Target, a Clostridiaceae transglycosylase: MKVICDNCKREFEMSQDKLKEKYLGAMYTEVCYECPYCNQKHLVCVMNTKCRKLKRRIKIKSLRKFKNTNDMDKVLADKDIDNIQKEFKKEMNRINGK

Starting design, an 80-residue minibinder: NPEEAADELIRYIKLFLSAKSEEERKKLRKIISEIIKNHNYGKYSEKIARSVKEYVAEYGDLSSADAKFLLSVFLSLLIS

This is the structural model for those sequences.
Amino acid sequence: MKVICDNCKREFEMSQDKLKEKYLGAMYTEVCYECPYCNQKHLVCVMNTKCRKLKRRIKIKSLRKFKNTNDMDKVLADKDIDNIQKEFKKEMNRINGK
Amino acid sequence: NPEEAADELIRYIKLFLSAKSEEERKKLRKIISEIIKNHNYGKYSEKIARSVKEYVAEYGDLSSADAKFLLSVFLSLLIS
């Protein structure tokens, strides 16, 4: 996506793979991107340890789901992933003021 | 119905990206956040990702505020 930096007004291409996680201390990380021209930090959201663990659990379970050949096991994995995603969204909303 | 919910979210994101006033954008950001909070999309998260990314590629430049919001939506949906 094309984004205009609020600080330098220059346009640059942004994608999710360019997001950086930076440690803030006290078990929090910032999810941000930096303007390639002026280095202005743009904060997207904050994650705590619970959010990071939930995100990791979803990633691992999603990879394991693709290895399953049994349809029932895939359905159970989908329900488990769905429940973890609900918890992730709730915690992200709580800490980011939503 | 998660497919219908995904189609609804895609419609609201497109309305947000095409909104002409900041007041309407703020209103749509709140609506989108509430929709995401109340629904799970399952396998239809990929449909959302593809449709929104295609629309954004054609729409043009995003402000920092709109980009931050859209990126936060993708993170909440765990869209890569």

The site spans the target's N-terminal strand, a hydrophobic patch around Leu19, Tyr33 and Val44, and a helix bearing Lys86 and Lys89. The binder meets it mainly through helix 4 and nearby loops. All structures and binding outcomes are predictions from a modelled interface, not measurements.

## Mutant 1: position 67

Isoleucine in place of Ala67 severely compromises predicted affinity. This helix 4 alanine rests against target Val3, and the mutant yields no reliable complex, suggesting too little room for a branched side chain.

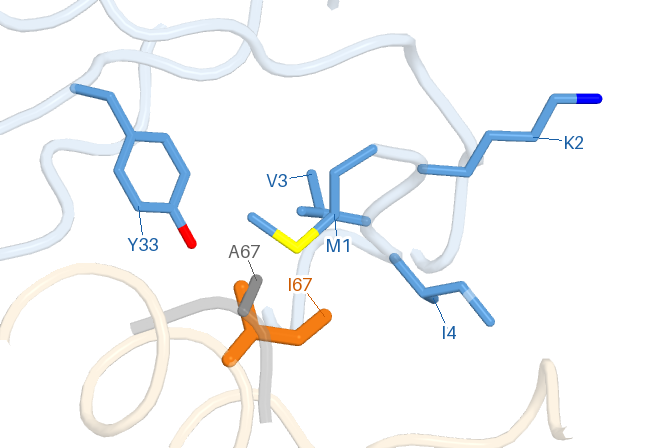
Isoleucine (orange) in place of Ala67 (gray), with target Met1, Val3 and Tyr33 (blue). Only one of the repeated predictions is pictured each time, with dashes for its possible hydrogen bonds; the discussion ignores those that don't recur across predictions.

## Mutant 2: positions 71 and 79

Glycine in place of Leu71, with arginine in place of Ile79, is computed as strongly negative for binding. No dependable structure emerges. Leu71 fills the target's hydrophobic patch, which glycine would leave uncovered, though the arginine may also contribute.

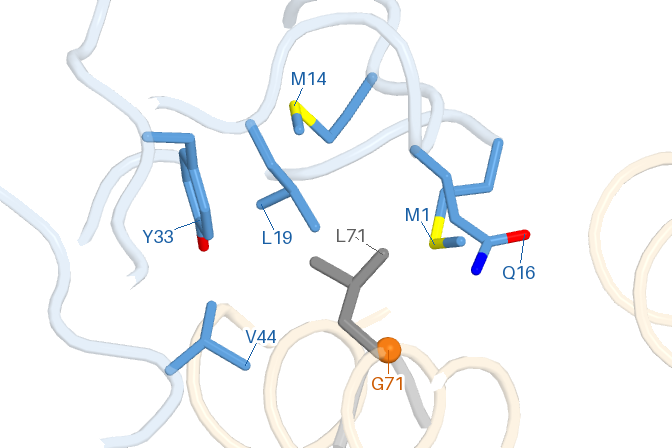
Glycine in place of Leu71, overlaid on the earlier pose, with target Leu19, Tyr33 and Val44.

## Mutant 3: positions 64 and 67

Modelling puts arginine in place of Ser64, with phenylalanine in place of Ala67, far below the starting design. Ser64 hydrogen-bonds to the target backbone at Ile4 and Asp6. The mutant cannot be placed reliably, perhaps because bulky residues crowd this strand.

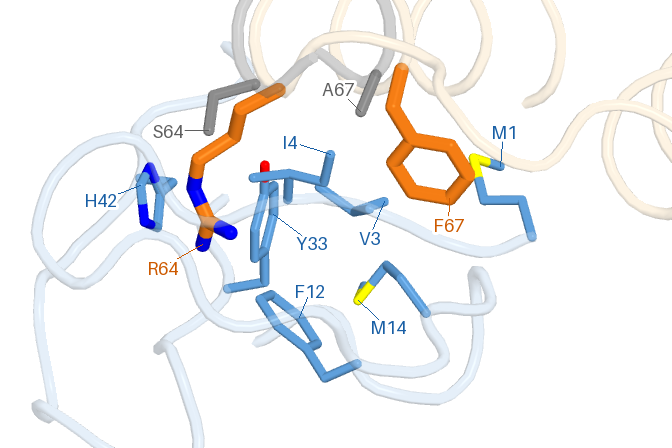
Arginine and phenylalanine in place of Ser64 and Ala67, overlaid on the earlier pose, with target Val3 and Ile4.

## Mutant 4: positions 40 and 61

Aspartate in place of Asn40, with isoleucine in place of Asp61, brings a predicted affinity gain and becomes the working design. Position 40 turns a hydrogen bond with target Lys89 into a salt bridge. Ile61 removes a negative charge beside target Glu11 and extends packing to target Lys2 and Val3. Either loop mutation could be responsible.

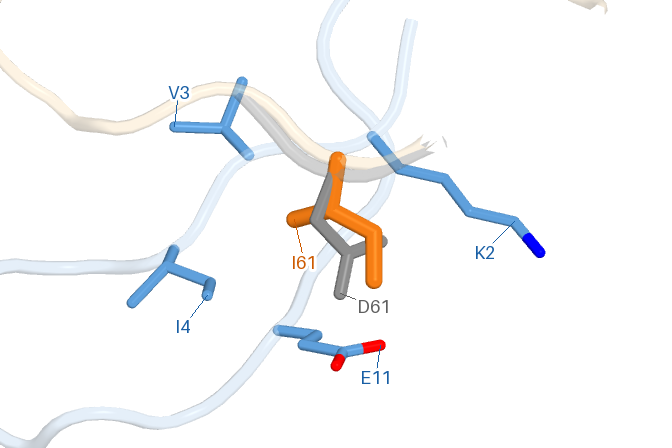
Isoleucine in place of Asp61, with target Lys2, Val3, Ile4 and Glu11.

## Mutant 5: positions 60 and 72

With leucine in place of Gly60 and glutamate in place of Ser72, predicted affinity falls sharply. The original residues only graze target Lys2 and Val44, respectively, and the mutant's placement is uncertain, so contacts do not explain the loss.

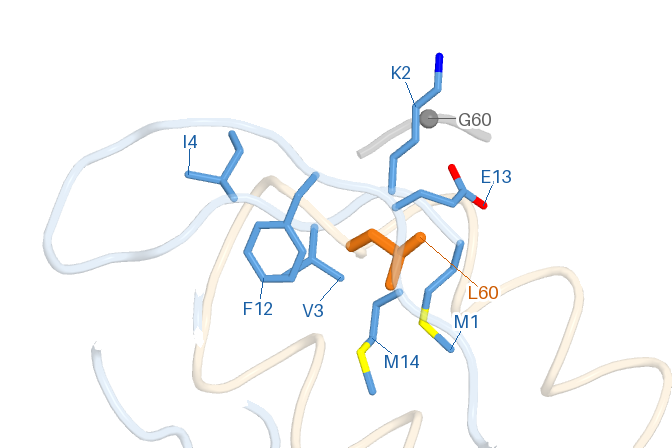
Leucine in place of Gly60, overlaid on the earlier pose, with target Met1, Lys2 and Val3.

## Mutant 6: positions 42 and 62

Alanine in place of Gly42, with arginine in place of Leu62, badly compromises predicted affinity. Leu62 covers target Met1 and pairs its backbone with target Lys2 and Ile4. Arginine may disrupt this arrangement, but no trustworthy complex is available to show it.

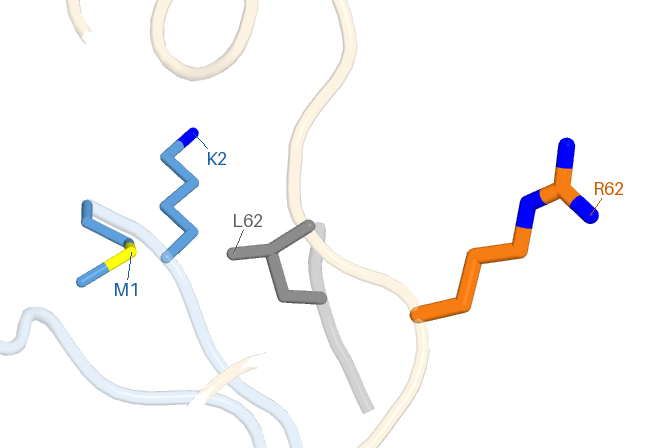
Arginine in place of Leu62, with target Met1 and Lys2.

## Mutant 7: position 42

Alanine in place of Gly42, alone, is computed as negative for binding. Alanine lies against target Asp82 and Gln85, which glycine only brushes, but binder Asp40 loses its salt bridge to target Lys89, possibly through a loop shift. The milder loss suggests that Arg62 adds harm in the preceding mutant.

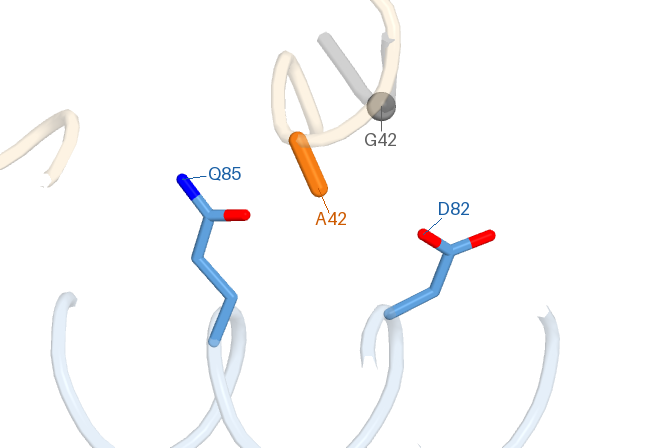
Alanine in place of Gly42, with target Asp82 and Gln85.

## Mutant 8: positions 72 and 78

Modelling puts tyrosine in place of Ser72, with arginine in place of Leu78, above the working design, and both carry forward. Where serine makes little contact, tyrosine reaches target Cys45, Met92, Asn96 and Lys98, hydrogen-bonding to Asn93 and the Met92 backbone. Arg78 trades packing against target Lys55, Ile58 and Phe88 for contact with Ile81 and a salt bridge to Asp82. Neither mutation's share is isolated.

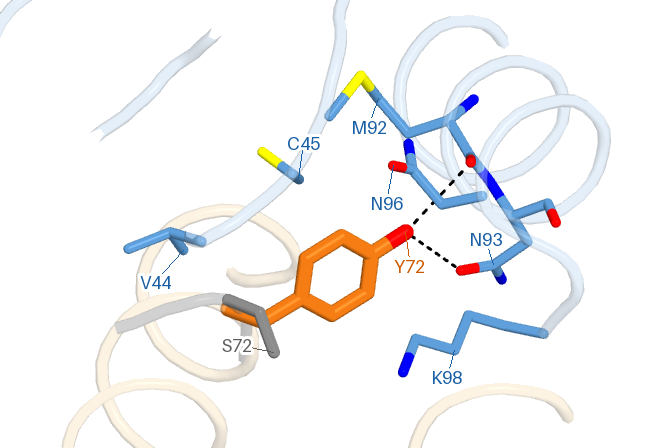
Tyrosine in place of Ser72, with target Cys45, Met92, Asn93 and Asn96.

## Mutant 9: positions 49 and 80

Lysine in place of Ala49, with asparagine in place of Ser80, registers a predicted gain, and both are kept. Neither original residue makes steady contact. Lys49 hydrogen-bonds from helix 3 to target Gln16, which the terminal Asn80 skims. Binder Leu75 also settles against target Gln16 and Leu19, so the benefit may be partly indirect.

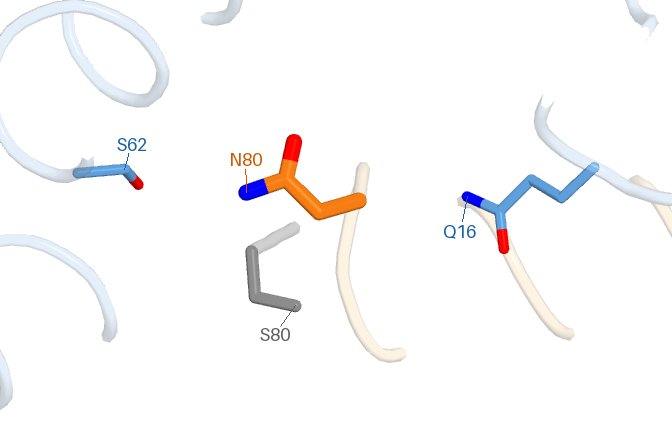
Asparagine in place of Ser80, with target Gln16 and Ser62.

## Mutant 10: positions 68 and 78

With tyrosine in place of Lys68 and methionine in place of Arg78, expected affinity drops steeply. No convincing complex forms in the model. Methionine cannot keep the salt bridge to target Asp82, and tyrosine may fit poorly where lysine lies along target His42 and Leu43.

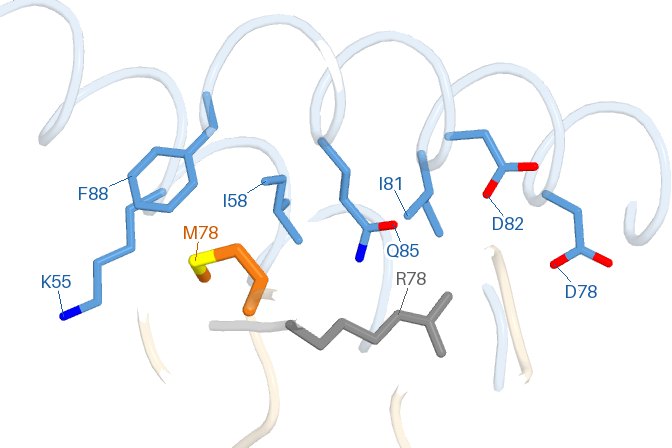
Methionine in place of Arg78, with target Ile81, Asp82 and Gln85.

## Mutant 11: positions 75 and 77

Phenylalanine in place of Leu75, with glutamate in place of Leu77, greatly weakens predicted affinity. Position 75 leaves target Gln16 and Leu19 for a surface including Val31, Met47 and Met92. Position 77, previously peripheral, gains a salt bridge to target Lys89, while binder Asp40 loses its bridges to target Lys86 and Lys89. The new contacts appear to displace more useful ones.

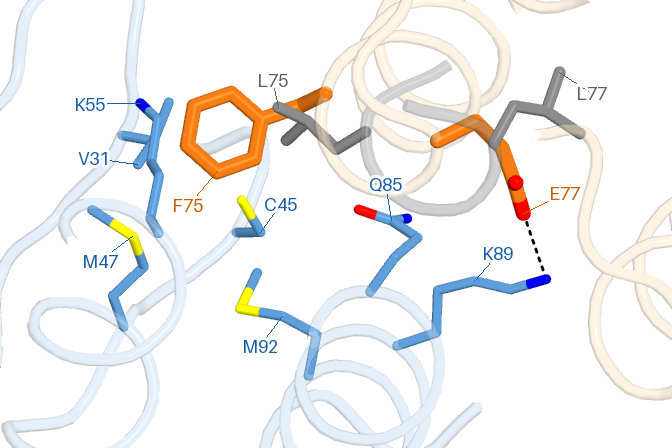
Phenylalanine and glutamate in place of Leu75 and Leu77, with target Val31, Met47, Lys89 and Met92.

## Mutant 12: positions 62 and 74

Threonine in place of Leu62, with isoleucine in place of Phe74, is computed as unfavorable for binding. Thr62 loses leucine's packing against target Met1 and Val3 and its backbone pairing. Position 74 moves from target Met1 to Gln16. Together they probably loosen the hold on the N-terminal strand.

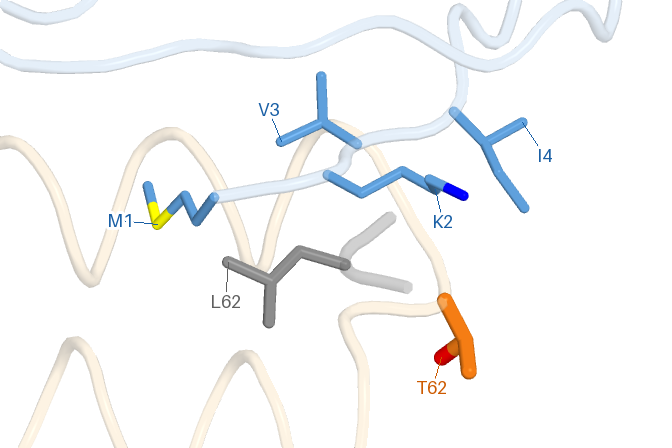
Threonine in place of Leu62, with target Met1 through Ile4.

## Mutant 13: position 78

Modelling ranks tryptophan in place of Arg78 far below the working design. The ring meets target Lys55 and Ile58 but gives up the Asp82 salt bridge, Ile81 contact and backbone hydrogen bond to Gln16. Hydrophobic bulk apparently cannot compensate.

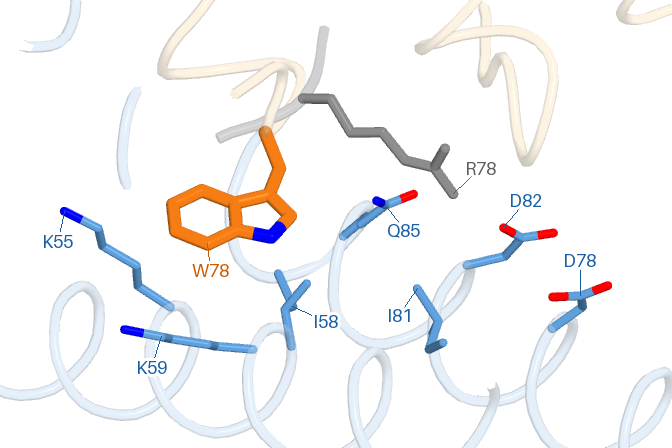
Tryptophan in place of Arg78, with target Lys55, Ile58 and Asp82.

## Mutant 14: positions 40 and 78

Proline in place of Asp40, with lysine in place of Arg78, brings a large predicted loss. Proline forfeits the salt bridges to target Lys86 and Lys89. Lys78, though still positive, loses target Asp82 and sits near target Lys65, where repulsion is likely. Their effects cannot be separated.

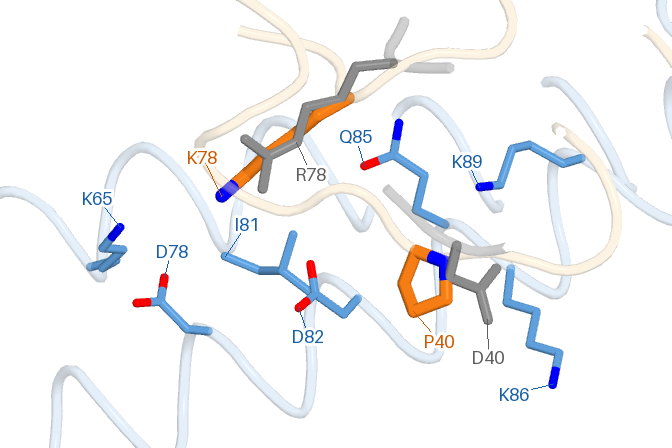
Lysine and proline in place of Arg78 and Asp40, with target Lys65, Asp82, Lys86 and Lys89.

## Mutant 15: position 79

With valine in place of Ile79, predicted affinity rises, and the mutation is kept. Valine retains packing against target Lys55, Ile58 and Phe88 but loses a backbone hydrogen bond to target Gln16, which binder Asn80 now contacts more closely. The smaller side chain may let the binder's tail settle better.

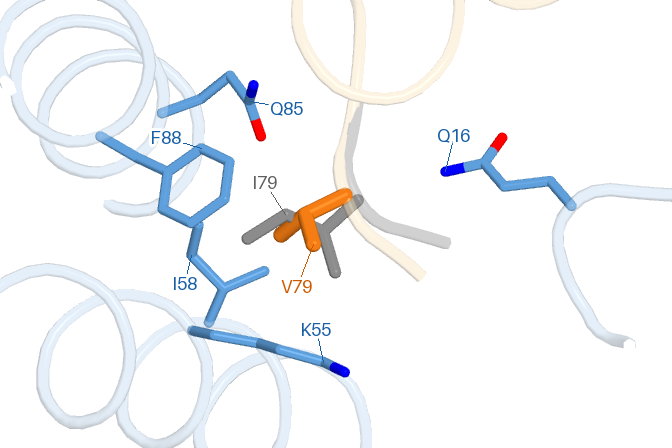
Valine in place of Ile79, with target Gln16, Lys55, Ile58 and Phe88.

## Mutant 16: positions 71 and 75

Phenylalanine in place of Leu71, with asparagine in place of Leu75, heavily compromises predicted affinity. Phe71 adds contacts with target Met1, Met14 and Ser15, but polar Asn75 loses leucine's packing against target Gln16 and Leu19. Binder Lys49 also loses its hydrogen bond. Crowding, lost hydrophobic contact or both may be responsible.

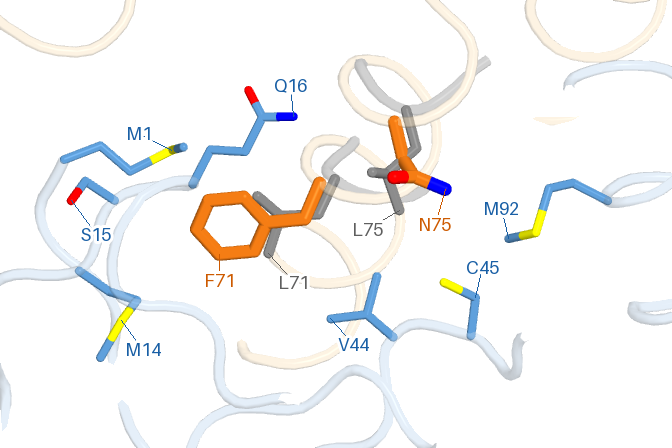
Phenylalanine and asparagine in place of Leu71 and Leu75, with target Met14, Gln16 and Val44.

## Final design and target preferences

The best design is mutant 15, predicted to bind far better than the start: NPEEAADELIRYIKLFLSAKSEEERKKLRKIISEIIKNHDYGKYSEKIKRSVKEYVAEYGILSSADAKFLLYVFLSLRVN

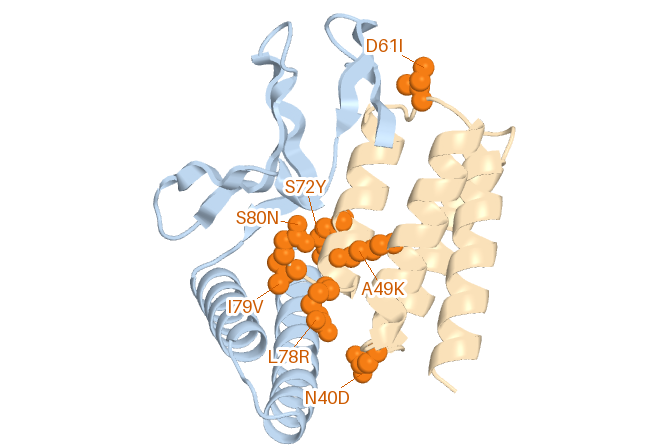
The final complex, with the target pale blue, the binder pale orange and side chains changed from the start as orange spheres.

Along the target's N-terminal strand and hydrophobic patch, the predictions favor aliphatic binder residues: Ile61, Leu62, Leu71 and Leu75, with a small Ala67. Against the charged helix they favor complementary partners, with binder Asp40 facing target Lys86 and Lys89, and binder Arg78 facing target Asp82. Binder Tyr72 adds packing and hydrogen bonds at that helix's end, compact Val79 suits the surface around target Ile58, and polar binder residues Lys49 and Asn80 engage target Gln16.

Single mutations argue against enlarging binder Gly42 or Ala67 and against tryptophan at position 78, and they support valine at 79. The remaining preferences rest on paired mutations and are less certain. These disfavor polar replacements for the interface leucines, and new contacts made at the expense of existing salt bridges.